# Tuning a nanobody against a molybdopterin-binding domain protein

A lone phenylalanine is the only aromatic residue in this binding site, a surface built mostly from strands that mix aliphatic, polar and charged side chains. The target is an oxidoreductase molybdopterin-binding domain-containing protein from Eubacterium, possibly one domain of it, and the binder is a nanobody.

Target sequence: MKIKTEDVSGAGLTTVCASFKKSRQAPENRKYTGVSFKRLAEYTGHSLSQESICVFKASDGFSIALTGEEAMDTEQCFIAVSEAGEALTLEAGKPYCMMLMLRDATSQRWCRYLDEVDIRE

Starting nanobody: QVQLQESGGGLVQAGGSLRLSCTTSGFTSSIGMVSWFRQAPGEEREFVGAILLRVDYTDYADSVKGRFTISRDNAKNTFYLQMNSLKTEDTAVYYCAASENASGGFGNEDDYQYWGQGTQVTVSS

Folding the sequences together gives this model.
Amino acid sequence: MKIKTEDVSGAGLTTVCASFKKSRQAPENRKYTGVSFKRLAEYTGHSLSQESICVFKASDGFSIALTGEEAMDTEQCFIAVSEAGEALTLEAGKPYCMMLMLRDATSQRWCRYLDEVDIRE
Amino acid sequence: QVQLQESGGGLVQAGGSLRLSCTTSGFTSSIGMVSWFRQAPGEEREFVGAILLRVDYTDYADSVKGRFTISRDNAKNTFYLQMNSLKTEDTAVYYCAASENASGGFGNEDDYQYWGQGTQVTVSS
Repeated sequence: MKIKTEDVSGAGLTTVCASFKKSRQAPENRKYTGVSFKRLAEYTGHSLSQESICVFKASDGFSIALTGEEAMDTEQCFIAVSEAGEALTLEAGKPYCMMLMLRDATSQRWCRYLDEVDIRE
Repeated sequence: QVQLQESGGGLVQAGGSLRLSCTTSGFTSSIGMVSWFRQAPGEEREFVGAILLRVDYTDYADSVKGRFTISRDNAKNTFYLQMNSLKTEDTAVYYCAASENASGGFGNEDDYQYWGQGTQVTVSS
């Protein structure tokens, strides 16, 4: 499943607040606009189950696995296209998506530069 | 007592191959994820590759893709790292690590509860 900003926008954007926290820094609340991963998967015709394994792959080589239970949690797994009112873009202006874990105490599981998700049963 | 033990390290010429083994014992619950890491002298430990056991999914660091392959033998409770087309830059101590969780960041060392002691791989020019 390739992650594209146009699909996120097409799935019906919402805005959430989340605490962005780097290690040893005070939390910073930011607004993020995007859609839950569950809704994005439905919109793009991808099936999920609680027993699935979802591997979120960033273009910089970072990968993180979530169970389908967490990935389907609409209050936890969120795919953003903007941060603090600004579109997420690379230096060349190319758009990208970011995966947030909204209920985590830190942003260590967040996946910036999200490129694709491999959904395995 | 959960234990992981690496074996199969040694000296090999550049362009050669080695197969490392990681034998597991003492697990009372399922293993969710097994990864290989390596540490060259004076460097930080780095991710090499992972296998997610529920779905037999493997992934690798860019520096080893196409040359290294992870596999398993459930009858022997053993995971393998097949290393082909070895380069001098592959010289390191290789560690296997395991997590009981089915989720986690592949290169995030804090997600692995159990670690082997390491096996030395030396690639000569």

Every structure here is a computed model, and every outcome is a prediction rather than a measurement. Numbering runs sequentially along each chain and follows no antibody scheme.

At the start, the binder uses two loops. CDR2 meets target residues including Ile53, Val55 and Arg120, while CDR3 makes backbone hydrogen bonds with target Ser63 and Ala65. A script chooses the mutations and applies them to the running best, initially the starting nanobody.

## 1. p.Arg54His

The CDR2 mutation p.Arg54His is predicted to weaken binding greatly. Binder Arg54 hydrogen-bonds to the backbone of target Glu51 and rests against target Ile53. Histidine keeps no stable contact, and binder Tyr57 also stops packing against target Asp118. Arginine offers a long stem for packing and a polar tip for bonding, and the shorter ring probably cannot reach far enough to do either.

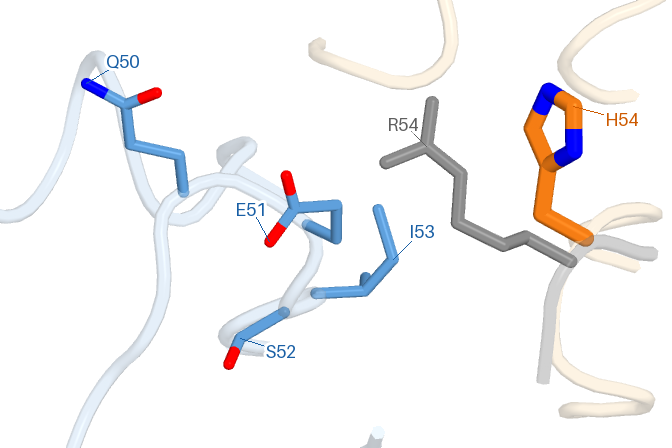
The p.Arg54His site, with the old side chain in gray, the new one in orange, and target Gln50, Glu51, Ser52 and Ile53 in blue. These views use one predicted model apiece and draw its polar contacts as dashes; only those that persist from model to model count as bonds in the text.

## 2. p.Arg54Phe

At the same position, p.Arg54Phe scores far below the running best. The model cannot place this binder reliably, so there are no new contacts to read. Phenylalanine is hydrophobic enough to suit target Ile53, but its ring cannot donate a hydrogen bond to target Glu51. Both results suggest a need for reach and a donor together.

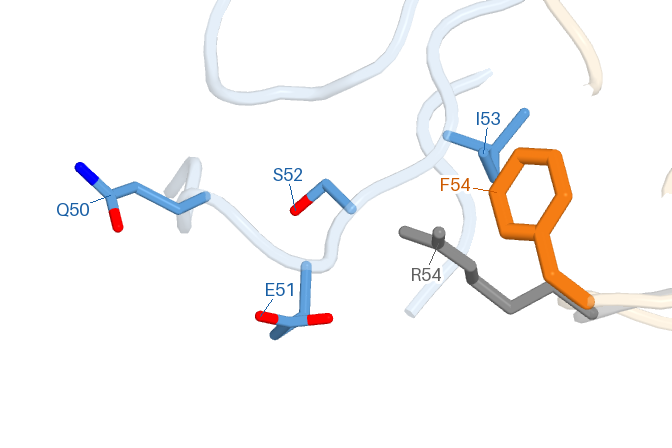
The p.Arg54Phe variant laid onto the earlier pose, beside target Glu51, Ser52 and Ile53.

## 3. p.Asp59Thr + p.Gly104Met + p.Gly105Tyr

Combining p.Asp59Thr + p.Gly104Met + p.Gly105Tyr is computed to be highly unfavorable. In the running best, binder Asp59 in CDR2 hydrogen-bonds to target Ser63. In CDR3, Gly104 pairs its backbone with target Ala65, and Gly105 grazes target Ser63 and Ile64. The variant has no dependable binding mode. Two bulky side chains may crowd this close approach, but the three effects cannot be separated.

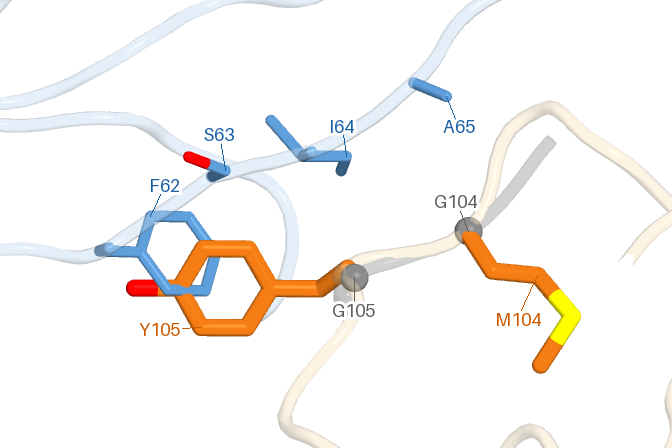
The mutations p.Gly105Tyr + p.Gly104Met laid onto the earlier pose, along target Phe62 to Ala65.

## 4. p.Arg54Lys + p.Tyr57Met + p.Asp59Gln

The CDR2 set p.Arg54Lys + p.Tyr57Met + p.Asp59Gln ranks far worse, and its placement is uncertain. Binder Tyr57 ordinarily lies against target Val55, Asp118 and Arg120 and hydrogen-bonds to target Lys57 and Asp118. Methionine has neither the ring nor the hydroxyl for that job. Lysine keeps the charge at 54 without arginine's broad tip, and glutamine removes the charge at 59. Any of these could contribute.

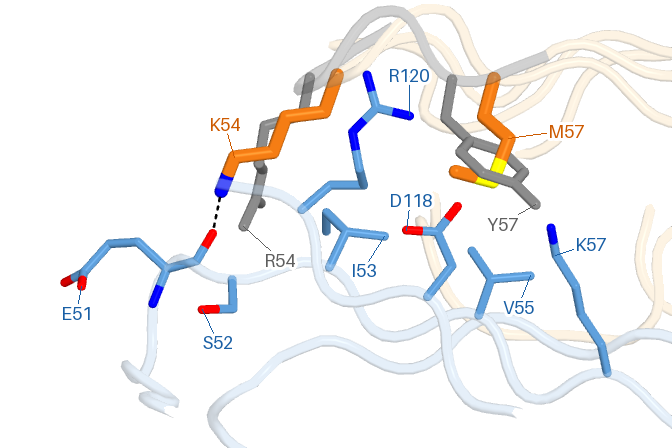
The mutations p.Tyr57Met + p.Arg54Lys, with target Glu51, Ile53, Val55, Lys57, Asp118 and Arg120.

## 5. p.Ser103Asn

With p.Ser103Asn in CDR3, the nanobody is predicted to bind much worse. Binder Ser103 sits against target Leu66, whereas the asparagine variant yields no trustworthy complex. Both residues are polar and uncharged, so the likelier difficulty is the size or shape of the amide.

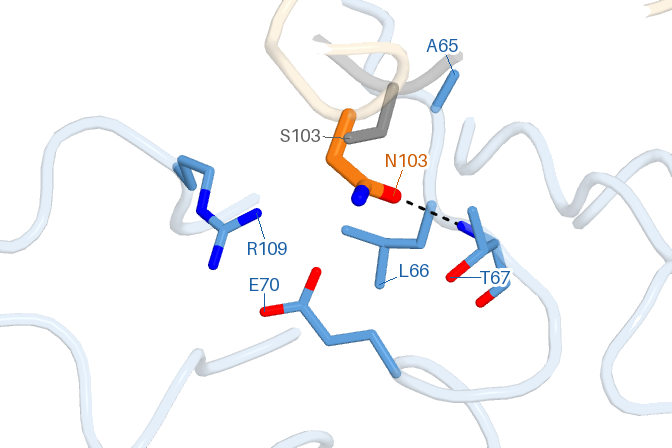
The p.Ser103Asn site among target Ala65, Leu66, Thr67, Glu70 and Arg109.

## 6. p.Val55Trp + p.Gly104Phe + p.Phe106His

The design carrying p.Val55Trp + p.Gly104Phe + p.Phe106His scores far below the running best. Binder Val55 normally nestles against target Ile53, Arg120 and Glu121. Binder Phe106 touches target Val55 and Ser63 and shares a backbone hydrogen bond with the latter. The mutations add large rings at 55 and 104 and polarity at 106. With no credible pose, the loss cannot be assigned to any one of them.

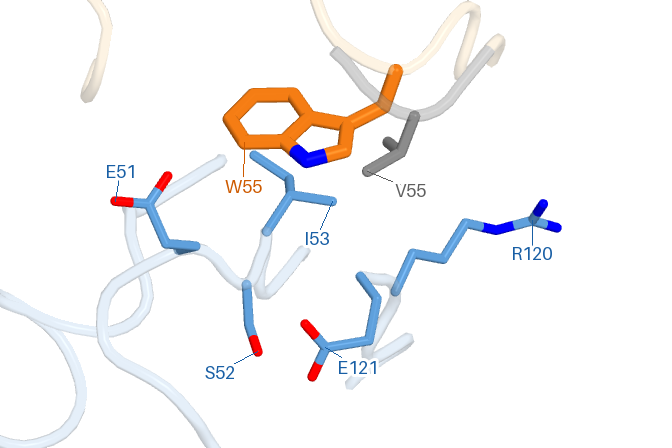
The p.Val55Trp site, with target Ile53, Arg120 and Glu121.

## 7. p.Arg54Lys + p.Val55Tyr + p.Asp59Gln

Together, p.Arg54Lys + p.Val55Tyr + p.Asp59Gln are predicted to weaken binding sharply. They alter both binder residues that lean on target Ile53, along with the side chain that bonds to target Ser63. Tyrosine may be too large for valine's place, but the variant's position is unresolved. The other two mutations also appear in design 4 and could account for both results.

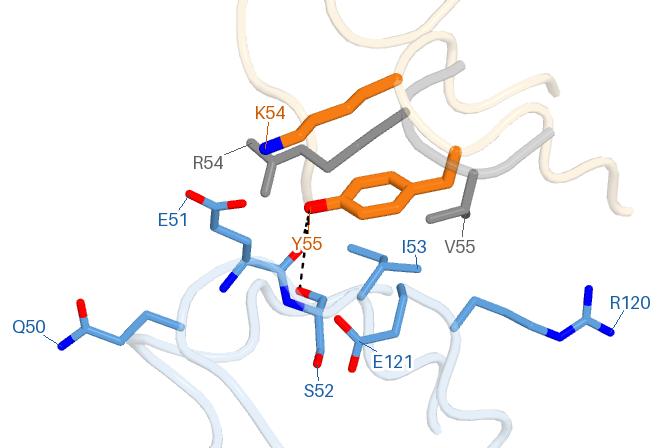
The mutations p.Val55Tyr + p.Arg54Lys near target Glu51, Ile53, Arg120 and Glu121.

## 8. p.Gly104Ala

On its own, p.Gly104Ala is computed to be strongly unfavorable. Binder Gly104 bonds backbone to backbone with target Ala65, and one added methyl group leaves the model without a convincing complex. Alanine has the same backbone groups, so the inference is that this position lacks room for a side chain or needs a conformation that only glycine adopts easily.

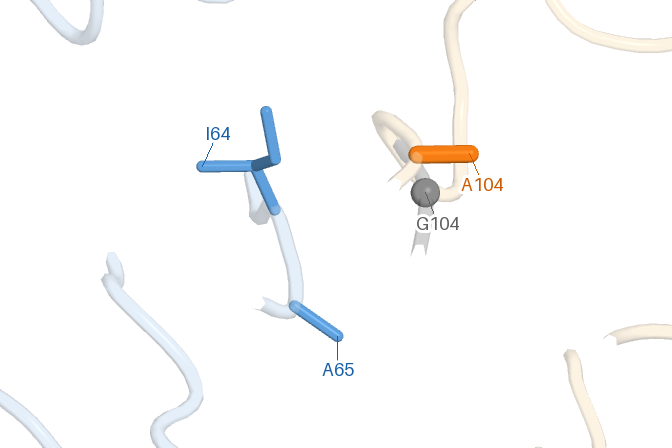
The p.Gly104Ala site next to target Ile64 and Ala65.

## 9. p.Gly104Phe

The mutation p.Gly104Phe ranks far worse than the running best. A ring might seem a good partner for nearby target Ile64, yet no reliable arrangement emerges. As with alanine, any hydrophobic benefit appears outweighed by disturbing the backbone pairing with target Ala65. The starting nanobody remains the running best.

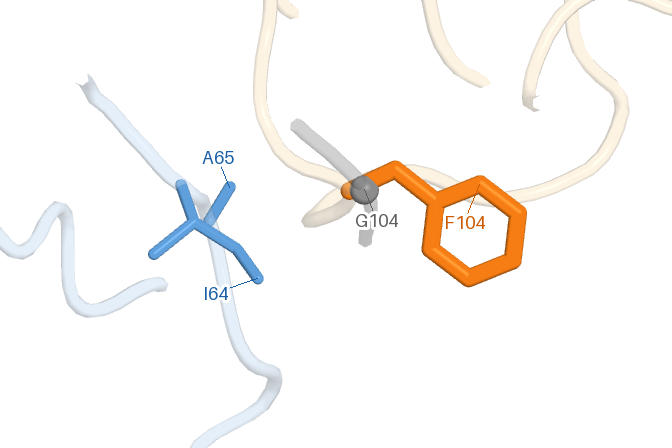
The p.Gly104Phe variant laid onto the earlier pose, with target Ile64 and Ala65.

## 10. p.Phe106Ile

In CDR3, p.Phe106Ile is predicted to strengthen binding. Isoleucine keeps the backbone hydrogen bond to target Ser63 and the packing against target Val55 and Ser63, and it adds contact with target Ala65. A compact, branched hydrophobe may fit these small strand residues better than a flat ring does.

Elsewhere, binder Ser103 gains a hydrogen bond to target Glu70, while binder Leu52 loses touch with target Ala65 and binder Asp59 loses its bond to target Ser63. One mutation can thus rearrange contacts in both loops. This design becomes the running best.

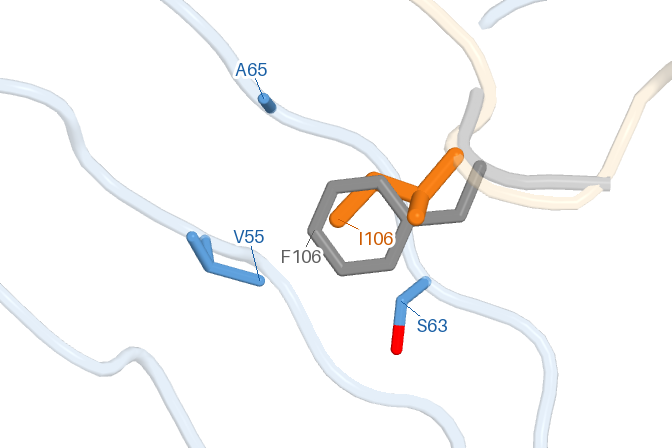
The p.Phe106Ile site, with target Val55, Ser63 and Ala65.

## 11. p.Ser103Ile

Adding p.Ser103Ile gives a design that scores far below the new running best. Isoleucine spreads over target Ala65, Leu66 and Thr67 but cannot make serine's hydrogen bond to target Glu70. Binder Asp59 even gains a salt bridge with target Lys57 and recovers its bond to target Ser63, so extra contacts need not mean a better prediction. Since asparagine also fares badly, position 103 seems to need small size, probably with a hydroxyl. Serine stays.

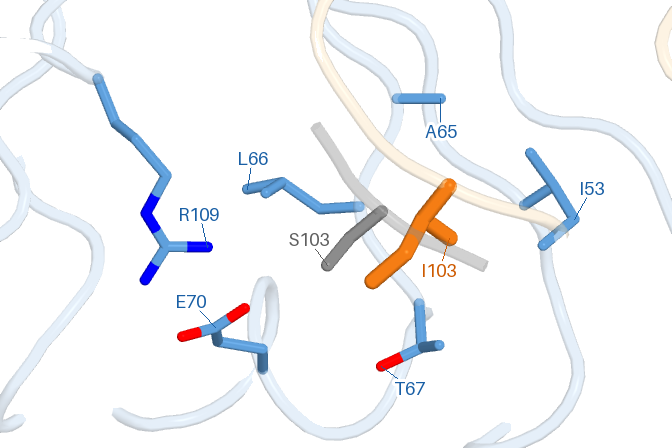
The p.Ser103Ile site among target Ala65, Leu66, Thr67 and Glu70.

## 12. p.Ser103Asn + p.Gly104Ile + p.Asp111Asn

With p.Ser103Asn + p.Gly104Ile + p.Asp111Asn, the nanobody is predicted to bind much worse and cannot be positioned with confidence. Binder Asp111 has no lasting target contact, whereas Ser103 and Gly104 engage target Leu66, Glu70 and Ala65. The earlier single mutations make positions 103 and 104 the likely causes.

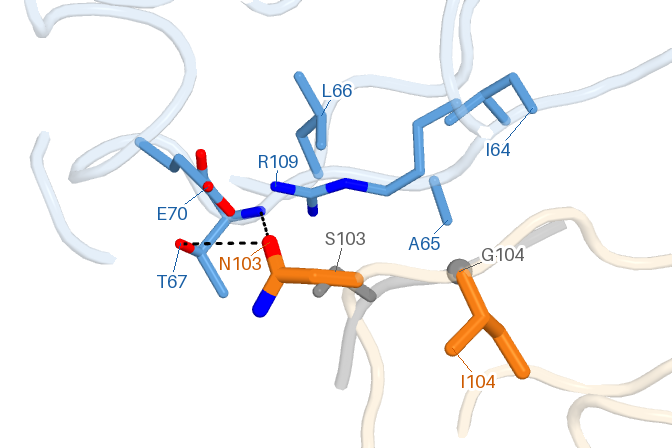
The mutations p.Ser103Asn + p.Gly104Ile beside target Ile64, Ala65, Leu66 and Glu70.

## 13. p.Asp111Asn

Alone, p.Asp111Asn ranks about level with the running best. Neither the acid nor the amide at this CDR3 position holds onto the target, which fits the indifference to charge. Binder Ser103 picks up a hydrogen bond to target Arg109, and binder Tyr57 loses its packing against target Asp118. The running best is unchanged.

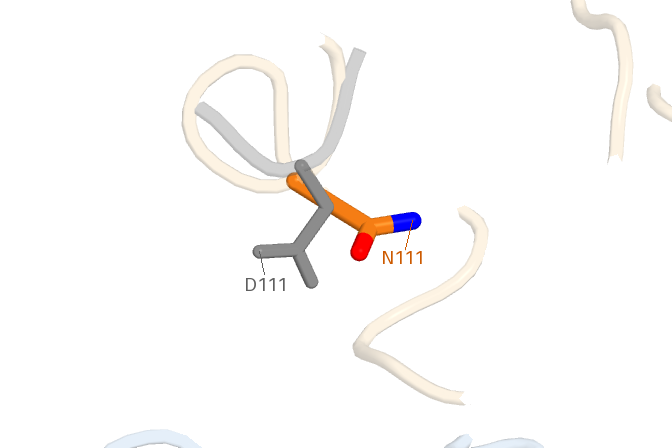
The p.Asp111Asn site, with no target residue near enough to draw.

## 14. p.Ala102Pro + p.Gly105Ala + p.Asp111Asn

The CDR3 set p.Ala102Pro + p.Gly105Ala + p.Asp111Asn is computed to be favorable. Binder Ala102 only brushes target Ile53, Ala65 and Thr67, but proline settles against Thr67. At 105, alanine turns a glancing approach into packing against target Phe62, the site's aromatic residue. Asn111 still makes no stable contact.

Proline and alanine also restrict the backbone more than the residues they replace, which may help hold the loop in shape. Because p.Asp111Asn is neutral alone, the gain probably comes from one or both of the others. All three are carried forward.

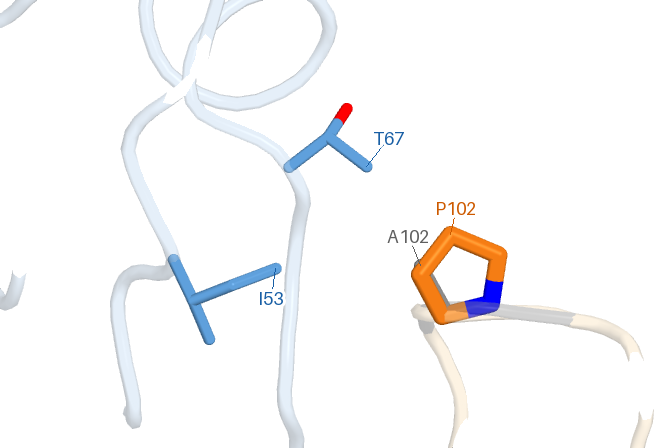
The p.Ala102Pro site, with target Ile53 and Thr67.

## 15. p.Ser103Glu + p.Gly104Gln + p.Gly107Arg

Introducing p.Ser103Glu + p.Gly104Gln + p.Gly107Arg is predicted to weaken binding severely. No well-defined complex results, so explanations rest on the old contacts. Glutamate at 103 would put a negative charge near target Glu70, glutamine replaces the glycine paired with target Ala65, and arginine adds bulk where binder Gly107 skims target Ser63. None is tested alone, and none is kept.

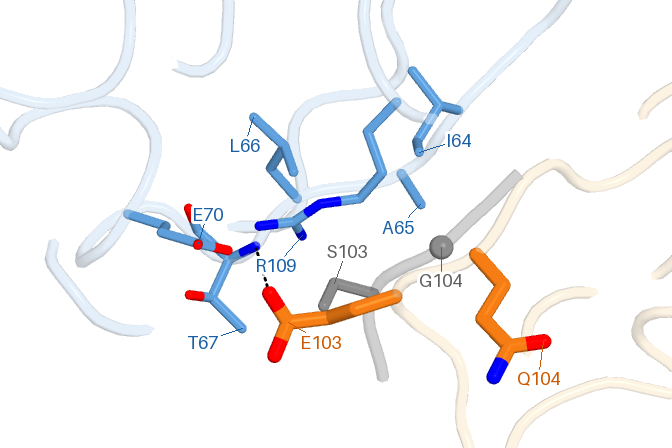
The mutations p.Ser103Glu + p.Gly104Gln near target Ala65, Leu66, Glu70 and Arg109.

## The overall best

Design 14 is the overall best, carrying p.Ala102Pro + p.Gly105Ala + p.Phe106Ile + p.Asp111Asn. It ranks far better than the starting nanobody, and its interface is predicted with confidence.

Final sequence: QVQLQESGGGLVQAGGSLRLSCTTSGFTSSIGMVSWFRQAPGEEREFVGAILLRVDYTDYADSVKGRFTISRDNAKNTFYLQMNSLKTEDTAVYYCAASENPSGAIGNEDNYQYWGQGTQVTVSS

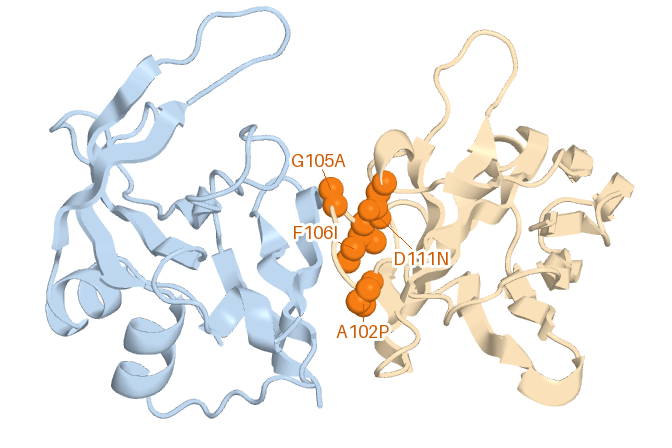
The whole final complex, with the target in pale blue, the binder in pale orange, and side chains that differ from the start as orange spheres.

## What this target wants from a binder

The predictions favor a CDR3 that lies close along the target strand, with backbone hydrogen bonds from binder Gly104 to target Ala65 and from binder Ile106 to target Ser63. Compact side chains suit this stretch: serine at 103 for target Leu66 and Glu70, and a branched hydrophobe at 106. Proline at 102 against target Thr67 and alanine at 105 against target Phe62 are supported only in combination.

In CDR2, the predictions favor keeping arginine at 54 to reach target Glu51 and Ile53. Binder Val55 supplies compact packing, and binder Tyr57 combines a ring with hydrogen bonds to target Lys57 and Asp118, although neither is mutated alone.

The changes to avoid, by these predictions, are adding a side chain at binder position 104, enlarging Ser103, and exchanging Arg54 for a ring.